# Nanobody mutations at a strand-rich site on ApaG

A tryptophan, accompanied by aliphatic side chains and several arginines, marks this site on the Co2+/Mg2+ efflux protein ApaG from Larsenimonas. Every structure and outcome described here was predicted by computation, and none was checked in the laboratory.

Target sequence: MIDDPAAVIDVRVSPEYVAEDSDLKEGSFVFNYDVEIHNHGEQEVQLLRRYWRITQGSGQVQEVRGEGVVGEKPLIAGRGYFSYRSRAVMDCEVGVMEGSYTFSGDGGVEFEVSIPPFRLSPPNSVH

Starting nanobody: QVQLQESGGGLVQPGGSLRLSCAASGTGAIIDAAGWYRQAPGKERELVASIDIDGITKYAESVEGRFTISRDNVKNTLYLQMNSLKPEDTAMYYCRDYFWDSWGQGTQVTVSS

A model of the two together, with the target as the first chain:
Amino acid sequence: MIDDPAAVIDVRVSPEYVAEDSDLKEGSFVFNYDVEIHNHGEQEVQLLRRYWRITQGSGQVQEVRGEGVVGEKPLIAGRGYFSYRSRAVMDCEVGVMEGSYTFSGDGGVEFEVSIPPFRLSPPNSVH
Amino acid sequence: QVQLQESGGGLVQPGGSLRLSCAASGTGAIIDAAGWYRQAPGKERELVASIDIDGITKYAESVEGRFTISRDNVKNTLYLQMNSLKPEDTAMYYCRDYFWDSWGQGTQVTVSS
């Protein structure tokens, strides 16, 4: 069986609209998102880079590429996890965020883990 | 899309103070999580201070008690107050926004007698 190192990495994202930091008149819509990254494998991995694609309800697309997350390149032990919280600011009330993380695994081999698309919207929005 | 510009560097005597500023502009200005880094000649860039989205700060051990990171979200500006400066603080100082992974061009701090 061919082992896929990405198959043992589970990424969970929980977004939350931040009404108190948003400004509807200026078109600024703030979302916090909590990320949990679980390593269900036996080997330590290191998060090296991230990619985000943010597609807004207006059709505007923005992409972000960066080193690490929140200023860190965390080492995630086998059977361990890492969590962090970050923020996205949109110019539209609704959107979709998706992307990937690049990890370094056993033997220094790099691999990508997809981040499933998740919706950004205020509570009770009608789309 | 975020552009960062540092200012406030210069030449200062040991024991002196400087306040660095990092002004953010463009769509998605500083998103509350950011940091200051420095690089001395022949050395790797190192974290000096960081602040997360909740306002929790971290400092390199070599600067703790002497440097203070802060931000002003109205002005979209990150600050580094540097007190009791030492010659070993001499470096190019950079600000970094963690969401966009944007870096400024740097501002030189030189501490010499």

Numbering runs sequentially along each chain and follows no antibody scheme. At the start, the binder's CDR3 residues Tyr98 and Phe99 hydrogen-bonded through their backbones to target Arg50. Binder Asp32, Asp54 and Lys58 formed salt bridges with target Arg87, Arg85 and Glu72, respectively. Each step was made on, and compared with, the working design, meaning the best one so far.

## 1. I31L and D54S

Binder Ile31 in CDR1 had no steady target contact, while Asp54 in CDR2 paired with target Arg85. The variant was predicted to bind much more weakly and could not be placed reliably. Losing the charge pair may have mattered, though the two mutations were not separated.

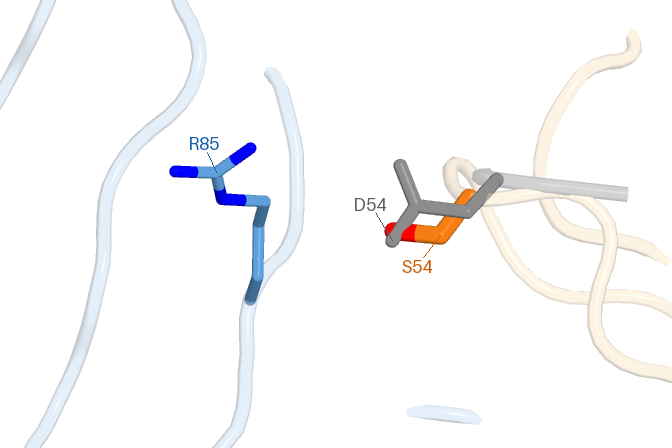
D54S near target Arg85, with the old side chain gray, the new one orange and the target blue. Only one of the repeated predictions is pictured each time, with dashes for its possible hydrogen bonds; the text counts only contacts that most of the models share.

## 2. D32Q and R96M

Binder Asp32 in CDR1 formed a salt bridge with target Arg87, and the binder's Arg96 grazed target Glu67 and Gly71. Predicted binding was far weaker, with no dependable pose. Each mutation removed a charge, and either could have been responsible.

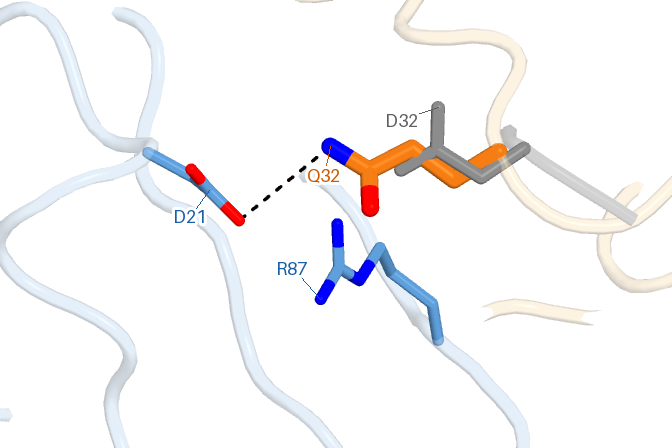
D32Q with target Asp21 and Arg87.

## 3. I31T

Binder Ile31, which lacked a steady partner, became a smaller, polar threonine. This variant was predicted to bind more tightly and became the working design. Thr31 only brushed target Arg87 and Val89. Binder Asp32 and Ala33 settled against target Ser86 and Val70, respectively, while the salt bridge to Arg87 disappeared, so the benefit may have come from a loop adjustment.

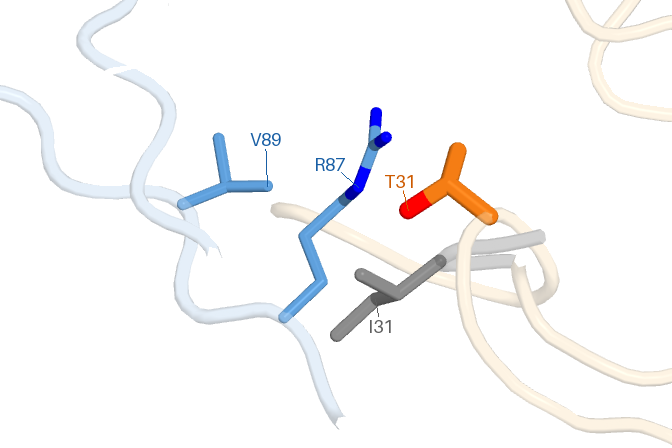
I31T beside target Arg87 and Val89.

## 4. D32E, D52T and I53V

Binder Asp32 hydrogen-bonded to target Ser86 and the Arg87 backbone. In CDR2, Asp52 had no steady contact and Ile53 lay along target residues 85–87. The combination was predicted to bind more weakly. Glu32 reached target Val70 and Thr52 stayed unengaged, but Val53 lost target Ser86 and binder Asp101 lost target Gly66 and Glu67. Those losses possibly outweighed the gains.

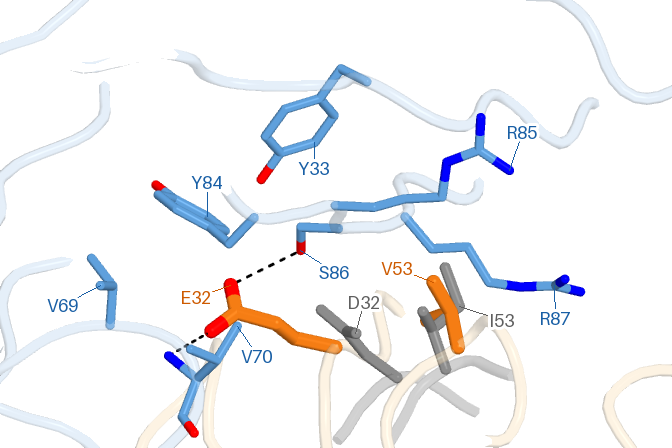
D32E and I53V with target Val70, Arg85, Ser86 and Arg87.

## 5. A29R and D52T

Neither Ala29 in CDR1 nor Asp52 in CDR2 touched the target steadily. Tighter binding was predicted, and both mutations were carried forward. In a shifted pose, Arg29 paired backbone to backbone with target Val89, Thr52 grazed target Val70, and binder Ile30 nestled against target Tyr33, Ile54 and Ala88. This backbone pairing and hydrophobic burial plausibly helped, though neither mutation was tested alone.

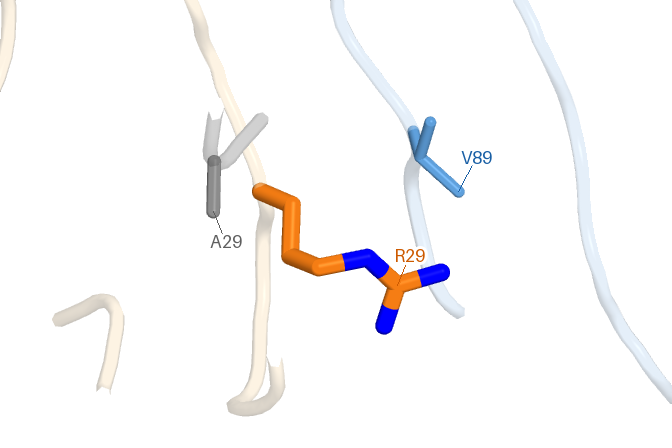
A29R beside target Val89, with the old binder laid onto the new pose.

## 6. G28I and T31I

In CDR1, Gly28 skimmed target Gln56, Gln62, Val89 and Asp91, and binder Thr31 shared a backbone hydrogen bond with target Arg87. The pair was predicted to weaken binding. Ile28 rested on target Ile54, Gln56 and Gln62, and Ile31 kept the backbone bond. Binder Asp32 traded its hydrogen bond to target Val70 for one to Ser86, which did not clearly explain the decline.

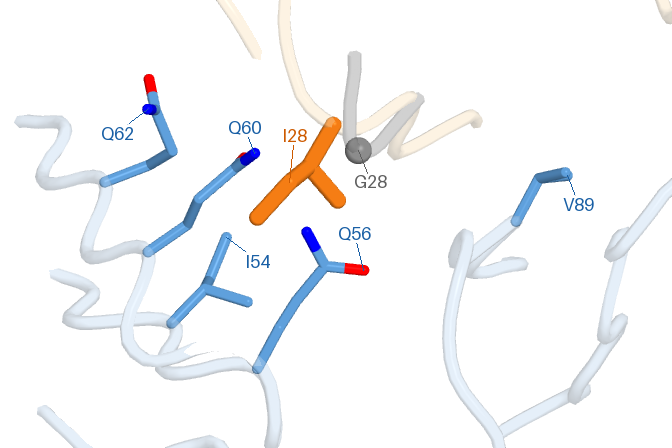
G28I with target Ile54, Gln56 and Gln62.

## 7. D32E

Binder Asp32 hydrogen-bonded to the backbone of target Val70 and also lay against Tyr84 and Ser86. With one extra methylene here, the design was predicted to bind far more weakly. Glu32 gained a salt bridge to target Arg50, but binder Arg29 lost its backbone bond and Ile30 left target Tyr33 and Met97. The longer side chain probably unseated the neighbouring part of CDR1.

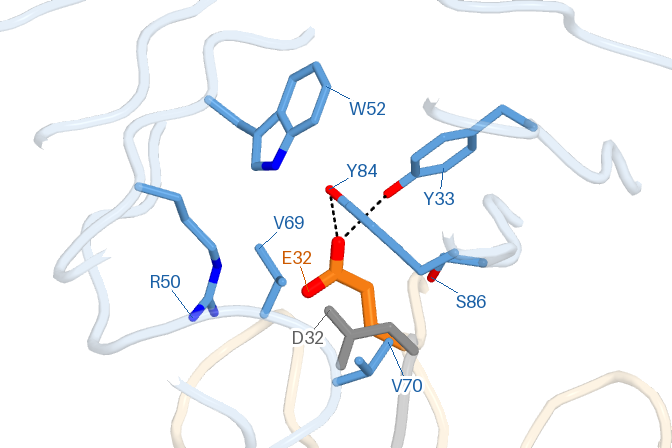
D32E among target Arg50, Val70, Tyr84 and Ser86.

## 8. T27E and I53K

The backbone of binder Thr27 bonded to target Gln62, and binder Ile53 covered target Arg85, Ser86 and Arg87. Much weaker binding was predicted, and no reliable arrangement emerged. A lysine near two arginines could have been repelled, although T27E may also have contributed.

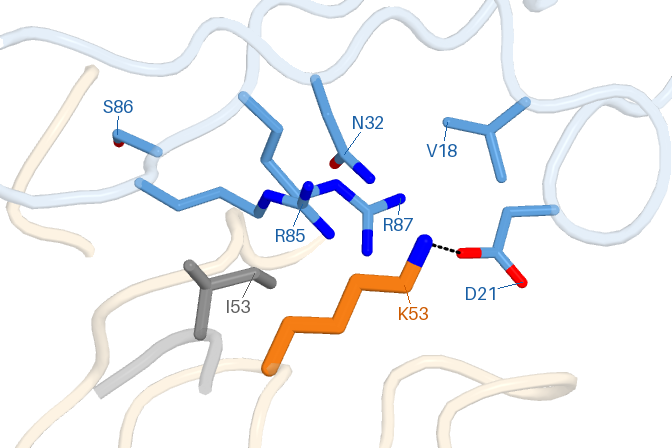
I53K near target Arg85, Ser86 and Arg87.

## 9. G28A and I30R

Binder Gly28 made only glancing contacts, whereas Ile30 sat among target Tyr33, Ile54, Ala88 and Met97. This variant was predicted to bind more weakly. Ala28 found no partner, and Arg30 reached the backbone of target Asp21, close to the like charge of target Arg87. The pose moved and CDR1 lost its backbone pairing, suggesting that arginine suited the hydrophobic patch poorly.

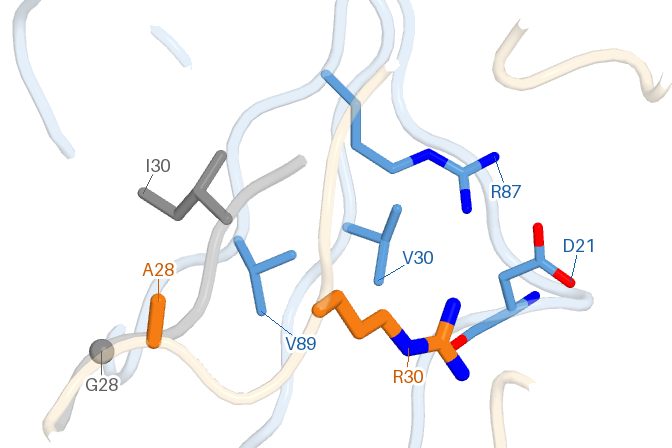
I30R and G28A with target Asp21, Arg87 and Val89, the old binder laid onto the new pose.

## 10. R29W and W100F

Binder Arg29 paired with the backbone of target Val89, and Trp100 in CDR3 leaned on target Gln62 and Val64. The prediction was for weaker binding. Trp29 still touched Val89 but lacked the hydrogen bond, and the smaller Phe100 retained only Val64. Either loss might account for the result.

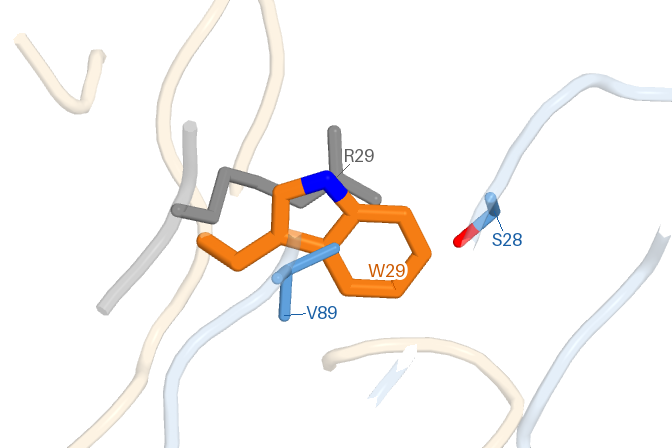
R29W with target Ser28 and Val89.

## 11. T27Y, G28F and F99D

Binder Thr27 bonded to target Gln62, which binder Gly28 grazed. Phe99 in CDR3 lay against target Trp52, Ile54 and Val64. The triple mutant was predicted to bind much more weakly and had no trustworthy pose. Burying a carboxylate on that nonpolar surface would be costly, but the two new CDR1 rings could also have interfered.

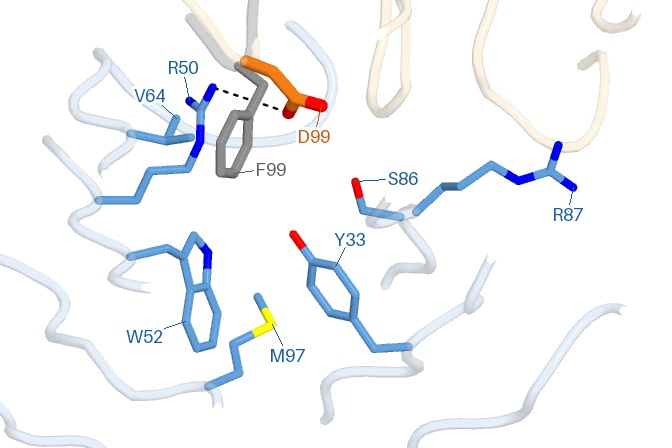
F99D with target Arg50, Trp52 and Val64.

## 12. I30W, D54E and F99L

Binder Ile30 and Phe99 shared the hydrophobic patch, while Asp54 paired with target Arg85. Binding was predicted to be far weaker. In an altered pose, Trp30 spread onto target Trp52 and Val64, Leu99 lost target Trp52 and Ile54, and Glu54 made no salt bridge. The bulky indole apparently could not make up for those losses.

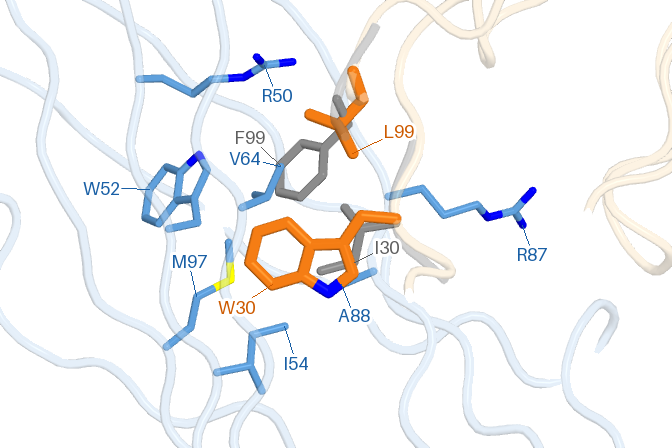
I30W and F99L with target Trp52, Ile54, Val64 and Met97.

## 13. Y98K and F99W

Both CDR3 residues bonded to target Arg50 through their backbones, with Tyr98 over target Gly71 and Phe99 on the hydrophobic patch. The variant was predicted to bind much more weakly. Its placement was uncertain, so the lost ring at 98 and crowding at 99 remained only possible causes.

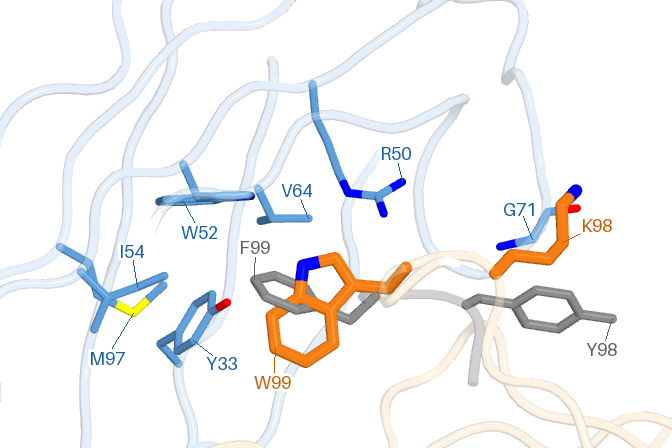
F99W and Y98K laid onto the earlier pose, with target Arg50, Trp52, Val64 and Gly71.

## 14. G28V and D32T

Binder Gly28 touched the target lightly, and Asp32 bonded to the backbone of target Val70. Together the mutations weakened predicted binding. Val28 met target Gln62, while Thr32 kept target Tyr84 and Ser86 but lost Val70. Threonine may have been a poor substitute for the carboxylate.

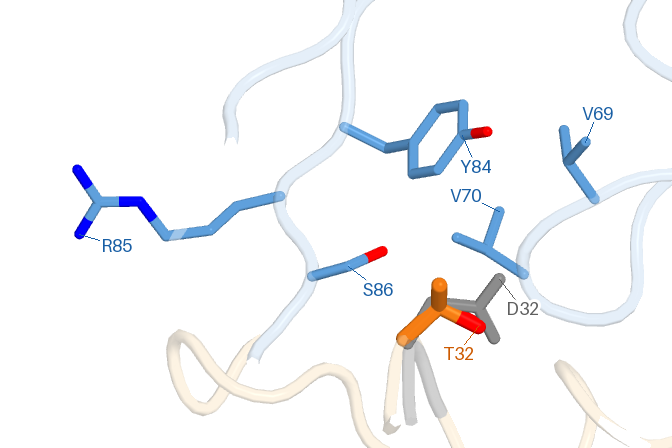
D32T with target Val70, Tyr84 and Ser86.

## 15. D54Y and Y98L

Binder Asp54 held the salt bridge to target Arg85, and binder Tyr98 covered target Gly71. This design was predicted to bind far more weakly, with no credible pose. It gave up a charge pair and a flat aromatic contact, and either may have mattered.

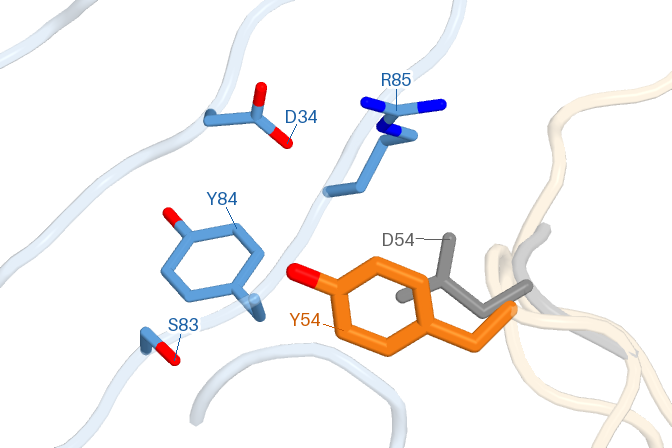
D54Y laid onto the earlier pose, near target Asp34, Tyr84 and Arg85.

## 16. G28D

Binder Gly28, at the fringe of target Gln56, Gln62, Val89 and Asp91, was mutated alone. Weaker binding was predicted. Asp28 made no steady contact, and the other contacts offered no explanation. Reduced loop flexibility or an unfavourable charge may have played a part.

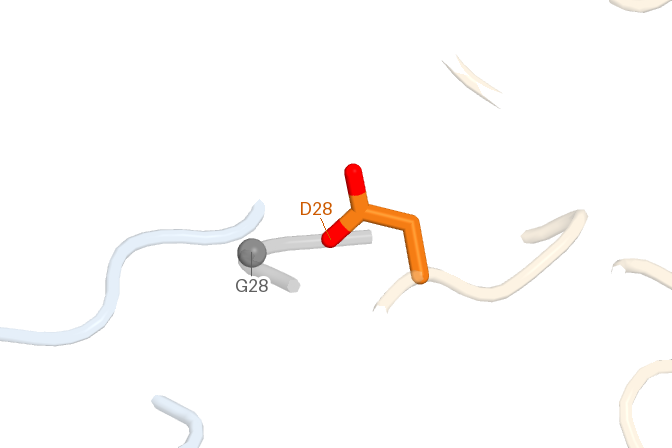
G28D with the old binder laid onto the new pose and no target residue close enough to draw.

## 17. T27D, R29L and Y98H

The backbones of binder Thr27, Arg29 and Tyr98 bonded to target Gln62, Val89 and Arg50, respectively. The variant was predicted to bind much more weakly. His98 preserved the tyrosine's contacts, but Asp27 and Leu29 lacked the hydrogen bonds, and binder Ile30 left target Tyr33, Ile54 and Ala88. The damage therefore seemed to lie in CDR1.

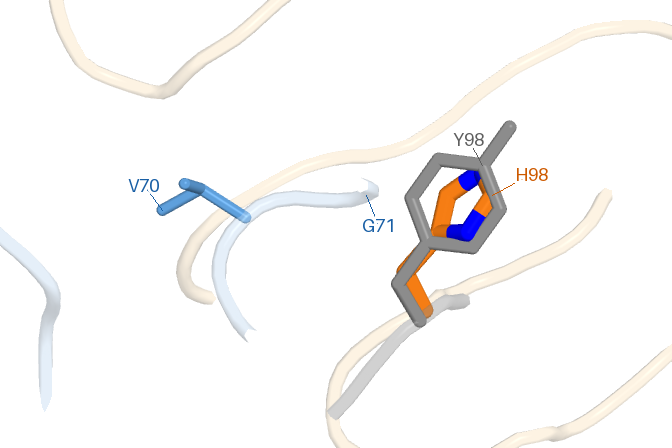
Y98H beside target Val70 and Gly71.

## 18. T27N and D32K

Binder Thr27 and Asp32 hydrogen-bonded to target Gln62 and Val70, respectively. Predicted binding fell steeply, and the nanobody could not be positioned reliably. Reversing a charge near the target's arginines was a plausible cause, though it was not isolated from T27N.

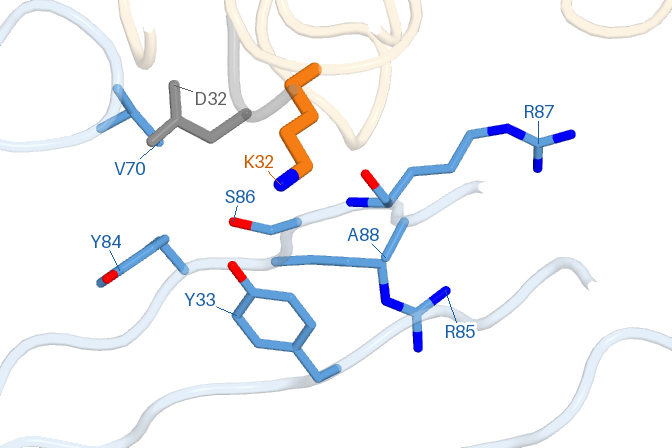
D32K laid onto the earlier pose, with target Val70, Arg85, Ser86 and Arg87.

## 19. G28I, T31I and W100Y

Binder Gly28 had only marginal contacts, Thr31 paired with the backbone of target Arg87, and binder Trp100 rested on target Gln62 and Val64. The variant was predicted to bind more tightly and became the working design. Tyr100 kept both contacts and added a hydrogen bond to Gln62. Ile31 lay against target Arg87 and Val89, and Ile28 merely brushed Val89. Binder Arg29 now reached target Ile54, Gln56 and Gln60. Only W100Y distinguished this variant from that of step 6, so it made the difference in this background, perhaps through its hydroxyl.

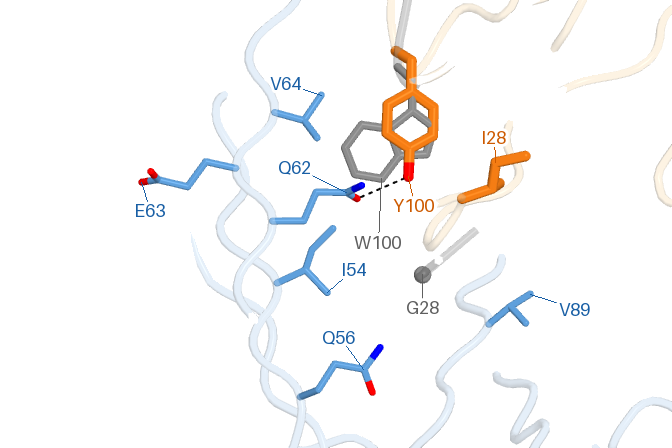
W100Y and G28I with target Gln56, Gln62, Val64 and Val89.

## The resulting design

The design from step 19 was the best overall and was predicted to bind far more tightly than the start. It carried G28I, A29R, D52T and W100Y, with position 31 back at isoleucine.

Final nanobody: QVQLQESGGGLVQPGGSLRLSCAASGTIRIIDAAGWYRQAPGKERELVASITIDGITKYAESVEGRFTISRDNVKNTLYLQMNSLKPEDTAMYYCRDYFYDSWGQGTQVTVSS

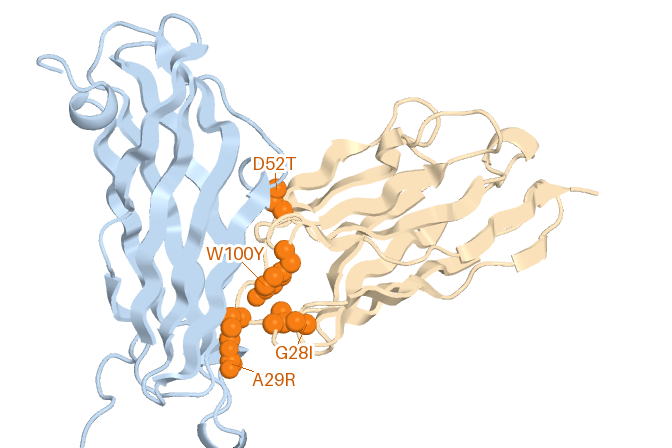
The final complex, with the target pale blue, the binder pale orange and side chains that differ from the start as orange spheres.

## What ApaG wants from a binder

The predictions favored hydrophobic side chains of matched size on the patch around target Trp52 and Ile54, namely isoleucine at binder position 30 and phenylalanine at 99. Backbone hydrogen bonds framed this core, from binder Arg29 and Ile31 to target Val89 and Arg87, and from binder Tyr98 and Phe99 to target Arg50.

Around it, they favored a short aspartate at binder position 32, isoleucine at 53, and tyrosine at 100 beside target Gln62. Binder Arg29, Asp54 and Lys58 complemented the charges of target Asp91, Arg85 and Glu72, respectively.

Glutamate at binder position 32 and aspartate at 28 each weakened predicted binding alone. Charged or larger residues at 30 and 99, lysine at 32 or 53, and replacements of Asp54 also appeared best avoided, although that evidence came only from combined mutations.